The target was an exoribonuclease phosphorolytic domain-containing protein.

Target sequence: MYNFPDYNITAAISLGIKHGDLLLDLNYAEDSTVDVDFNIVMNENMEFIEIQGTAEGDTFKKSQLVELLDLAEKGILDVINIQKKVLNL

Starting nanobody, numbered sequentially along the chain: QVQLVESGGGLVQPGGSLRLSCAASGSFRYPGPMGWYRQAPGEQRESVASMISDTYTEYADSVKGRFTISRDNAKNTVALQMNSLKPEDTAVYYCHARLLVRNVLRSYWGQGTQVTVSS

The two are predicted to dock like this:
């Protein structure tokens, strides 16, 4: 059996913080108005490939980051599962 | 419509135990953090315990070692086991959850349940 870590299914998700509220799956208008903008990429093993976050207006706390990463994991897992279903994996 | 339904409050002697429970129901995509706050008369509402994620839990210093928070993700319930209760723990306890509705993770509160620790 061969393990090729480079052949993992991946997904990306956009998140933000606006007036203390966490948003998932930012649309174009939301992306331009959030106080903090995050883009997160993970593989199917729930390992991070990219965590990119920019505070545009307000700073954010460690607890908000933990909350964001937990939400991103849930959202990315759902996207990956849809991808697997479409690809019959 | 999202609802938080609480149970388990009451009157107990010092040193006693109570277990609070709260279930989240309604239309939401993902549960986020769930936890408990309390408010005594004339005081600000304070965090008691919160599960930010399955592996990241916070407790107020005044309850560490006596209170244990747990959640059942399949039922979207959170519980607070309160042991070695003291008169200072007397307060209205509120369930709090952040729940993803559409694309926004918003705060929701239960109605509150009274916990009274008295001889």
């Amino acid at each position: 059996m061969y393990n090729f870590p480079d052949y993992n299914i991946t997904a990306a998700i956009s998140l933000g913080i606006k007036h203390g509220d966490l948003l998932l799956d930012l649309n174009y208008a939301e992306d331009s108005t959030v106080d903090v903008d995050f883009n997160i990429v993970m593989n199917e093993n729930m390992e991070f490939i990219e965590i990119q976050g920019t505070a545009e207006g307000d700073t954010f706390k460690k607890s908000q980051l933990v909350e964001l990463l937990d939400l991103a994991e849930k959202g990315i897992l759902d996207v990956i599962n849809i991808q697997k279903k479409v690809l019959n994996l | 419509q999202v609802q938080l339904v609480e149970s388990g409050g009451g009157l107990v002697q010092p040193g006693g135990s109570l277990r609070l429970s709260c279930a989240a129901s309604g239309s939401f995509r993902y549960p986020g953090p769930m936890g408990w706050y309390r408010q005594a008369p004339g005081e600000q509402r304070e965090s008691v315990a919160s599960m930010i994620s399955d592996t990241y839990t916070e407790y107020a210093d005044s309850v560490k070692g006596r209170f244990t928070i747990s959640r059942d993700n399949a039922k979207n319930t959170v519980a607070l086991q309160m042991n070695s209760l003291k008169p200072e723990d007397t307060a209205v306890y509120y369930c709090h959850a952040r729940l993803l509705v559409r694309n926004v993770l918003r705060s929701y509160w239960g109605q509150g349940t009274q916990v009274t620790v008295s001889s």

All structures and binding effects here were model predictions, and experiments might show something different.

## Trial 1: P31L and Y56L

We begin with two binder substitutions. P31L replaced a CDR1 proline whose backbone hydrogen-bonded to target Lys74, and Y56L replaced a CDR2 tyrosine resting on target Val66.

The pair performed about the same in silico, so the starting nanobody remained the working design. Leu31 only grazed target Lys74, Leu56 found no steady partner, and binder Ile52 and Ser53 lost their packing. Those contacts therefore seemed dispensable here.

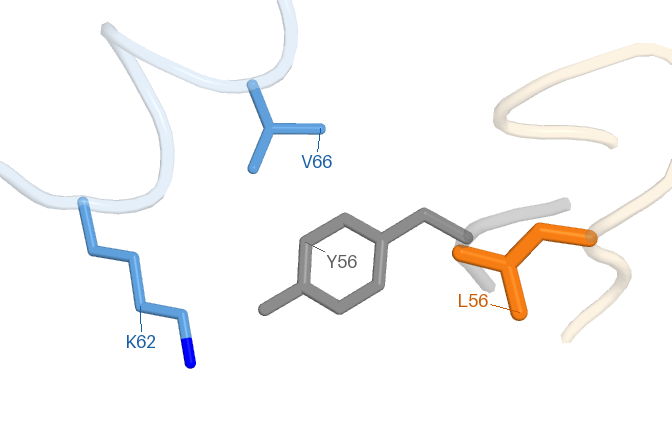
Y56L is shown near target Lys62 and Val66, with the old side chain gray, the new one orange and target residues blue. The close-ups each come from a single predicted structure, whose polar contacts are dashed; the text goes by what most predictions agree on, which may be fewer bonds.

## Trial 2: R98L and L105R

In CDR3, R98L replaced an arginine that packed and formed a salt bridge with target Glu67. L105R replaced a leucine that touched target Leu22 and Glu67 and paired backbones with Leu22.

This variant was inferior by the score. The nanobody bound in a different pose, with Leu98 against target Leu24. Arg105 hydrogen-bonded to the backbones of target Leu24 and Gly75 and formed salt bridges with Asp25 and Asp78. These charge pairs apparently could not make up for the original arrangement.

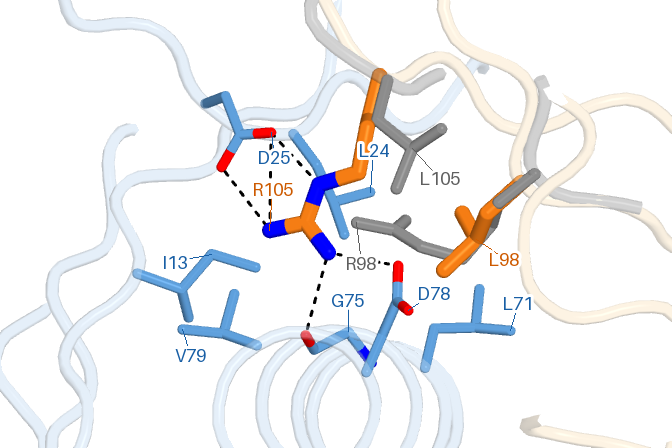
L105R and R98L appear near target Leu24, Asp25, Gly75 and Asp78, with the old binder laid onto the new pose.

## Trial 3: I52F and Y56G

Back in CDR2, I52F enlarged a residue lying against target Val66 and Glu67, while Y56G removed the ring beside Val66.

By the score, little changed, and neither substitution was kept. Neither new residue held a steady contact, and binder Pro33, Ser53 and Arg98 also lost packing. Again, CDR2's hold on this helix appeared to contribute little.

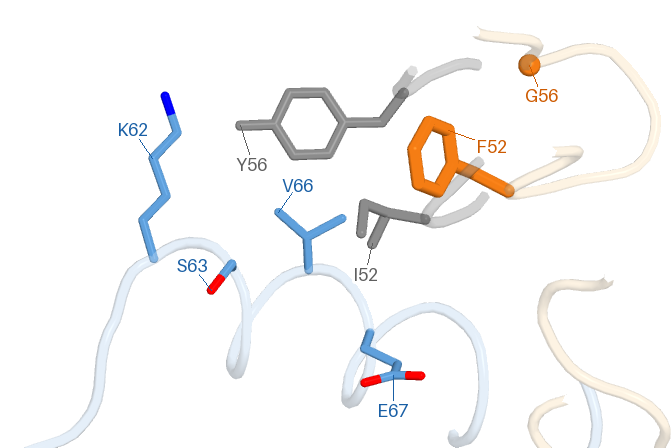
I52F and Y56G are drawn with target Lys62, Ser63, Val66 and Glu67.

## Trial 4: Y30R and P33V

Y30R replaced a CDR1 tyrosine that covered target Leu71, Lys74, Gly75 and Asp78, hydrogen-bonding to Asp78 and the Lys74 backbone. P33V replaced a proline against target Glu67.

Together they outperformed the start in silico, giving a new working design. Arg30 touched only target Lys74, and Val33 still met Glu67. Binder Arg29, Pro31 and Leu100 lost contacts, but Asn103 gained packing on target Leu24, and binder Arg106 on target Asp21. Perhaps the altered CDR1 let CDR3 settle better, though neither substitution could be credited alone.

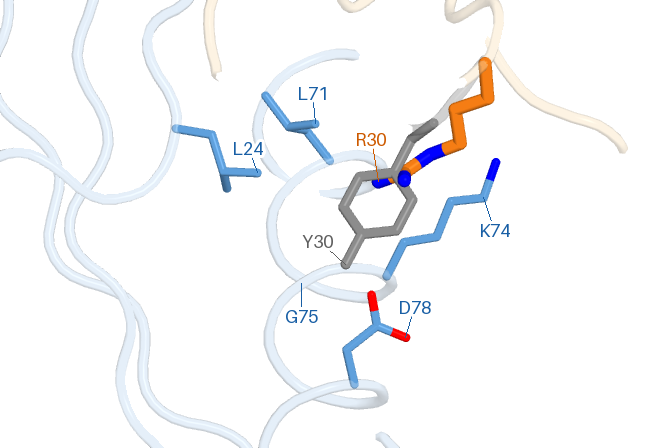
Y30R is shown among target Leu71, Lys74, Gly75 and Asp78.

## Trial 5: Y56D and N103S

Y56D put an acid where tyrosine had leaned on target Val66. N103S shortened a CDR3 asparagine that packed against target Leu24 and hydrogen-bonded to its backbone through both main chain and side chain.

The result was far inferior by the score. No reliable pose emerged, so there were no contacts to interpret. Serine may have been too short to reproduce the asparagine's side-chain bond, but the new charge was another suspect.

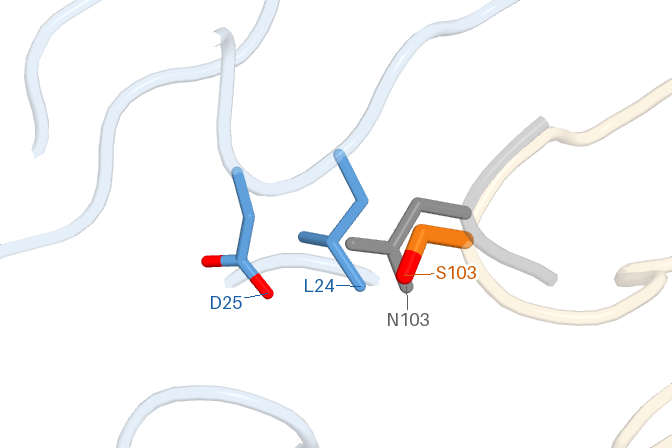
N103S appears beside target Leu24 and Asp25.

## Trial 6: R30E and L100V

R30E reversed the charge of the CDR1 residue touching target Lys74. L100V shortened a CDR3 leucine that lay against target Leu71.

In silico, this pair underperformed badly. The binder could not be placed with confidence. Valine might have lacked the reach for the target's leucines, and any attraction between glutamate and target Lys74 was evidently not enough.

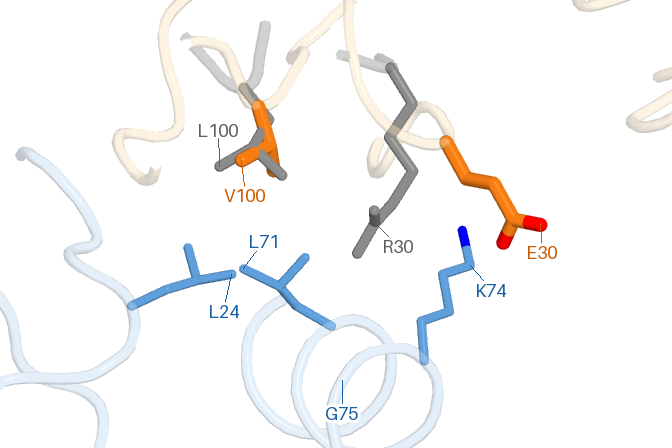
R30E and L100V are drawn with target Leu24, Leu71, Lys74 and Gly75.

## Trial 7: I52N and N103M

I52N put a polar residue where isoleucine had touched target Ser63, Val66 and Glu67. N103M removed the amide that bonded to the backbone of target Leu24.

By the score, the variant was greatly inferior. Met103 kept the backbone pairing and packing with target Leu24, but not the side-chain bond. Binder Leu105 gained contact with target Glu67, while binder Val33, Asn52, Ser53 and Tyr56 came away from the helix. Since similar CDR2 losses had been tolerated earlier, the missing amide was the likelier cause.

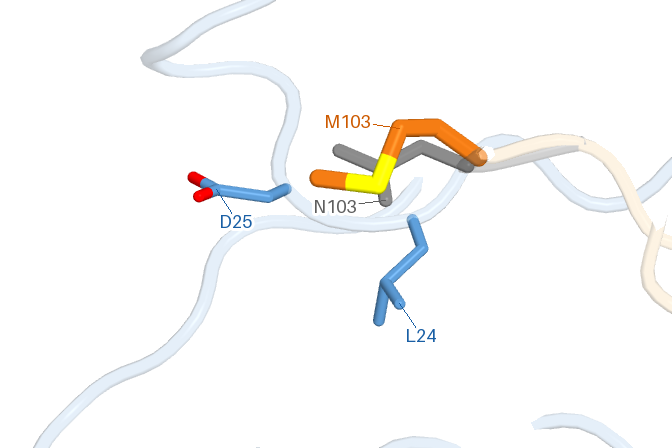
N103M is shown next to target Leu24 and Asp25.

## Trial 8: R98W and N103T

R98W replaced the arginine that paired with target Glu67 and, in this working design, bonded to the backbone of target Gly20. N103T put a branched side chain at the position holding target Leu24.

The design underperformed by a wide margin in silico. It adopted another pose, with Trp98 against target Ile13, Val79 and Gln83, and Thr103 just brushing target Thr10. Removing both polar anchors probably left CDR3 unable to hold its original alignment.

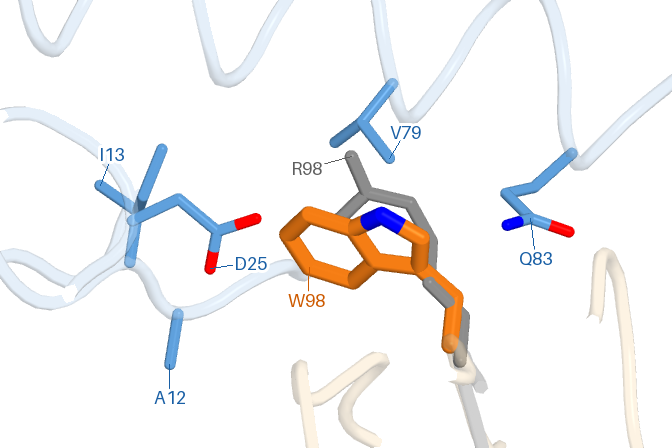
R98W appears near target Ile13, Val79 and Gln83, with the old binder laid onto the new pose.

## Trial 9: R29K and L100M

R29K exchanged a CDR1 arginine that only skimmed target Leu24. L100M put a flexible, unbranched chain in place of the leucine on target Leu71.

These substitutions proved far inferior by the score. Lys29 had no lasting contact, Met100 lay against target Leu24 instead, and binder Asn103 lost its side-chain bond to that residue. Methionine may have disturbed the neighboring hydrogen bond, a reminder that similar chemistry need not mean similar shape.

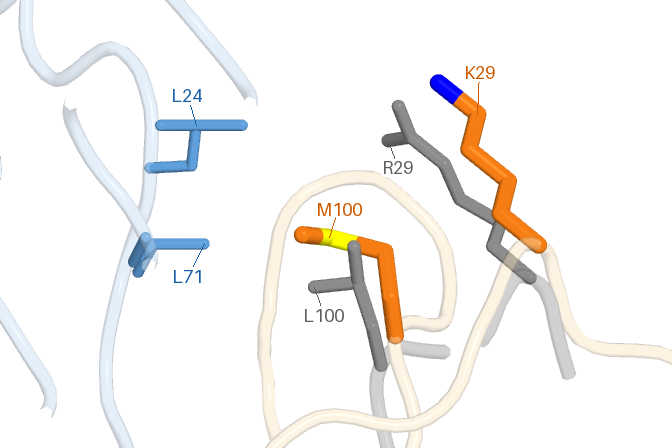
L100M and R29K are drawn with target Leu24 and Leu71.

## Trial 10: E58Y and N103F

E58Y changed a CDR2 glutamate with no steady target partner. N103F placed an aromatic ring where asparagine had bonded to target Leu24.

The pair underperformed severely in silico, and no dependable pose was found. Phenylalanine's bulk and lack of a hydrogen-bonding group offered a plausible reason, though its effect was not isolated.

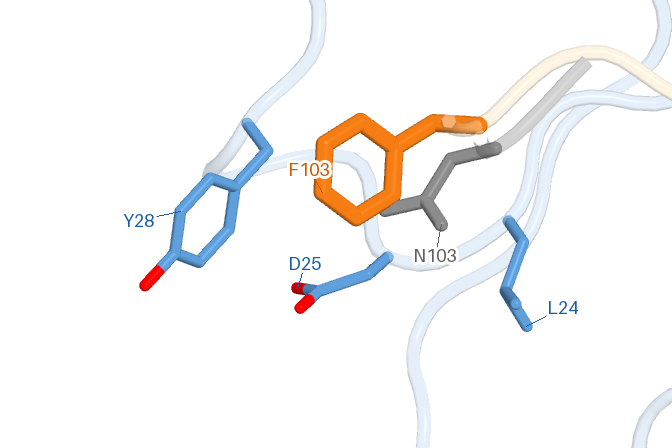
N103F is shown with target Leu24, Asp25 and Tyr28.

## Trial 11: R29K and N103D

R29K again replaced the arginine at the edge of target Leu24. N103D turned the amide bonded to that leucine's backbone into an acid of similar shape.

This combination was inferior to the working design by the score. Lys29 formed a salt bridge with target Asp78. Asp103 kept the backbone pairing and packing, but lost the side-chain bond and sat close to target Asp25. The missing donor and the repulsion between acids probably outweighed the new bridge.

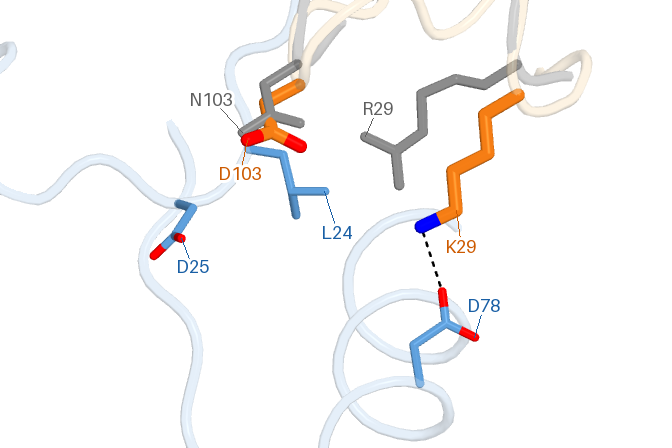
N103D and R29K appear near target Leu24, Asp25 and Asp78.

## Trial 12: Y56N and V104E

Y56N replaced the tyrosine on target Val66, and V104E put an acid in place of a CDR3 valine nestled against target Asp21 and Leu23.

In silico, the variant heavily underperformed, leaving no trustworthy pose. Position 56 had tolerated even glycine, so suspicion fell on Glu104, which would have faced an acidic and a hydrophobic residue.

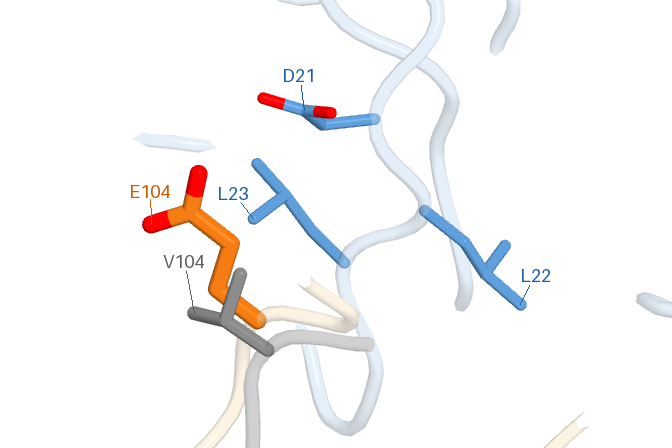
V104E is drawn beside target Asp21, Leu22 and Leu23.

## Trial 13: Y56L and L105A

Y56L revisited the contact with target Val66. L105A trimmed a leucine that paired backbones with target Leu22 and packed against both Leu22 and Leu71.

The outcome was inferior by the score. Leu56 still reached target Val66, and Ala105 kept the backbone bond but lost the packing. Binder Leu100 gained target Leu24, while binder Ile52 left target Glu67. As Y56L had been tolerated in trial 1, the lost hydrophobic bulk at 105 was the likelier cost.

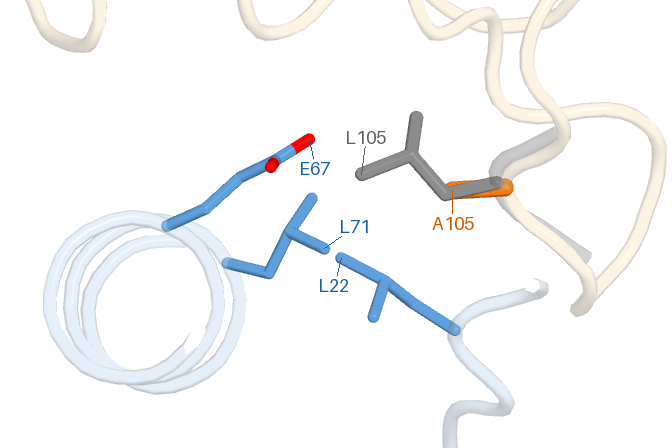
L105A is shown with target Leu22, Glu67 and Leu71.

## Trial 14: R30Y and P31L

R30Y returned tyrosine to the position where arginine touched target Lys74. P31L replaced a proline that by now had no steady contact.

Superior by the score, this variant became the working design. Tyr30 lay across target Leu71 and Lys74, while Leu31 found no stable partner. Binder Leu105 gained target Glu67, and binder Ser53 lost target Asp70. The ring probably suited the nonpolar surface of leucine and the lysine stem. Yet trial 4 had improved while removing it, so the surrounding loop likely mattered too.

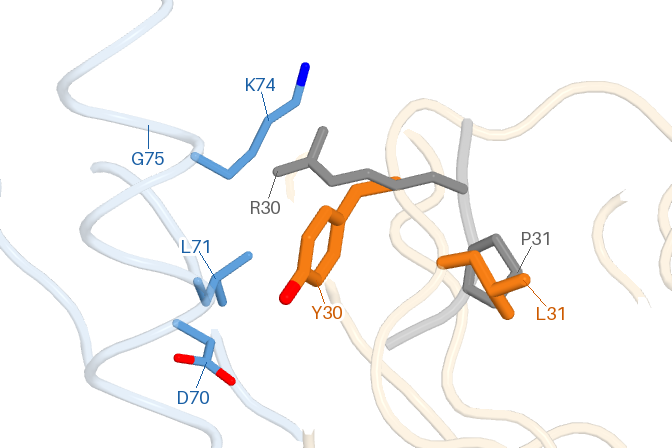
R30Y and P31L appear with target Asp70, Leu71, Lys74 and Gly75.

## Trial 15: Y30H and R106V

Y30H put a smaller, more polar ring where tyrosine met target Leu71 and Lys74. R106V removed a CDR3 arginine that packed and formed a salt bridge with target Asp21.

The variant underperformed sharply in silico. His30 packed and hydrogen-bonded with target Lys74 and Asp78 but left Leu71, and binder Leu31 and Ser53 gained contacts. Val106, however, held nothing steadily, binder Arg98 and Asn103 lost bonds to the target backbone, and binder Val104 left target Asp21. Gains along the helix apparently could not offset a loosened CDR3.

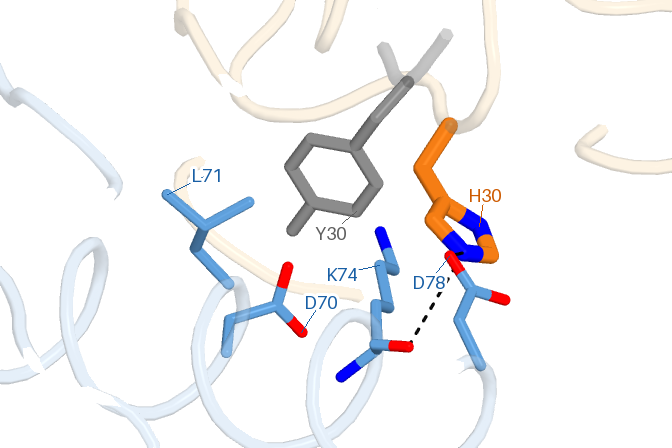
Y30H is drawn among target Asp70, Leu71, Lys74 and Asp78.

## Trial 16: R29Y and V33A

R29Y replaced an arginine that now formed a salt bridge with target Asp78. V33A shortened the valine against target Glu67.

This pair outperformed the working design in silico and was kept. Tyr29 rested on target Lys74 and hydrogen-bonded to Asp78, while Ala33 scarcely reached target Glu67. Binder Arg98 gained a salt bridge with target Asp21, and binder Asn103 traded its packing on target Leu24 for a hydrogen bond to target Glu30. Tyrosine's mix of packing and bonding may have helped, as may the room left by alanine.

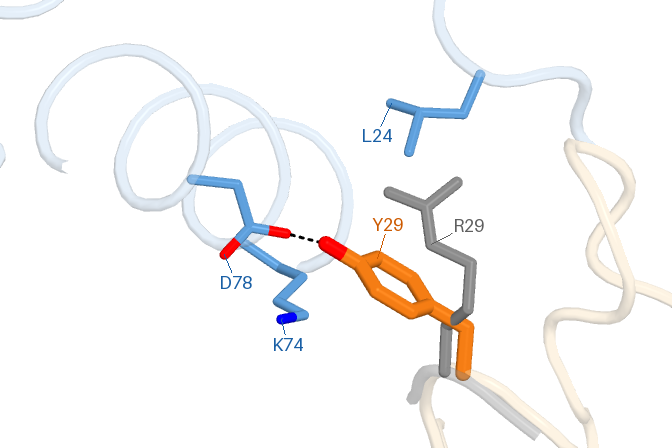
R29Y is shown near target Leu24, Lys74 and Asp78.

## What the predictions favored

The best design came from trial 16 and differed from the start by R29Y, P31L and P33A. It was far superior to the start by the score, with a confidently predicted interface.

Final sequence: QVQLVESGGGLVQPGGSLRLSCAASGSFYYLGAMGWYRQAPGEQRESVASMISDTYTEYADSVKGRFTISRDNAKNTVALQMNSLKPEDTAVYYCHARLLVRNVLRSYWGQGTQVTVSS

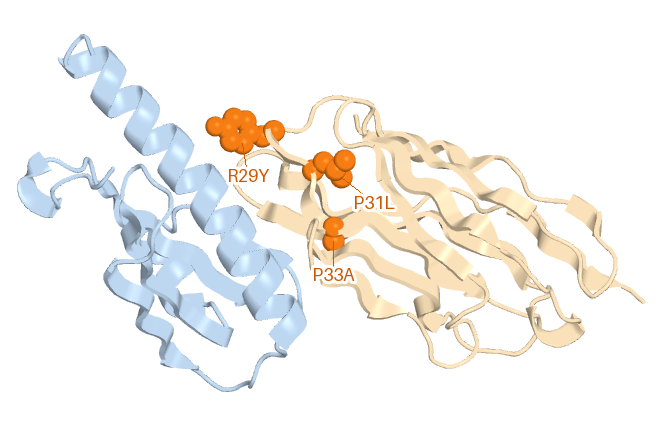
The whole final complex shows the target in pale blue and the binder in pale orange, with side chains that differ from the start as orange spheres.

So what did this target want? The predictions favored a CDR3 paired with the target's strand, with binder positions 103 and 105 bonding backbone to backbone with target Leu24 and Leu22. They favored asparagine at 103 for its additional hydrogen bonds, leucines at 100 and 105 against the target's leucine patch, and a compact nonpolar valine at 104. Arginine at 98 met target Asp21 and Glu67, and another at 106 met Asp21.

Along the helix, the predictions favored binder tyrosines at 29 and 30 around target Leu71, Lys74 and Asp78, in a loop without its original prolines. Binder Ile52 and Tyr56 covered target Val66 but seemed more negotiable.

Because substitutions came in pairs, the warnings remained inferences. The predictions argued against replacing binder Asn103, shrinking the CDR3 leucines, removing the arginines at 98 or 106, and bringing acids close to target Asp21 or Asp25.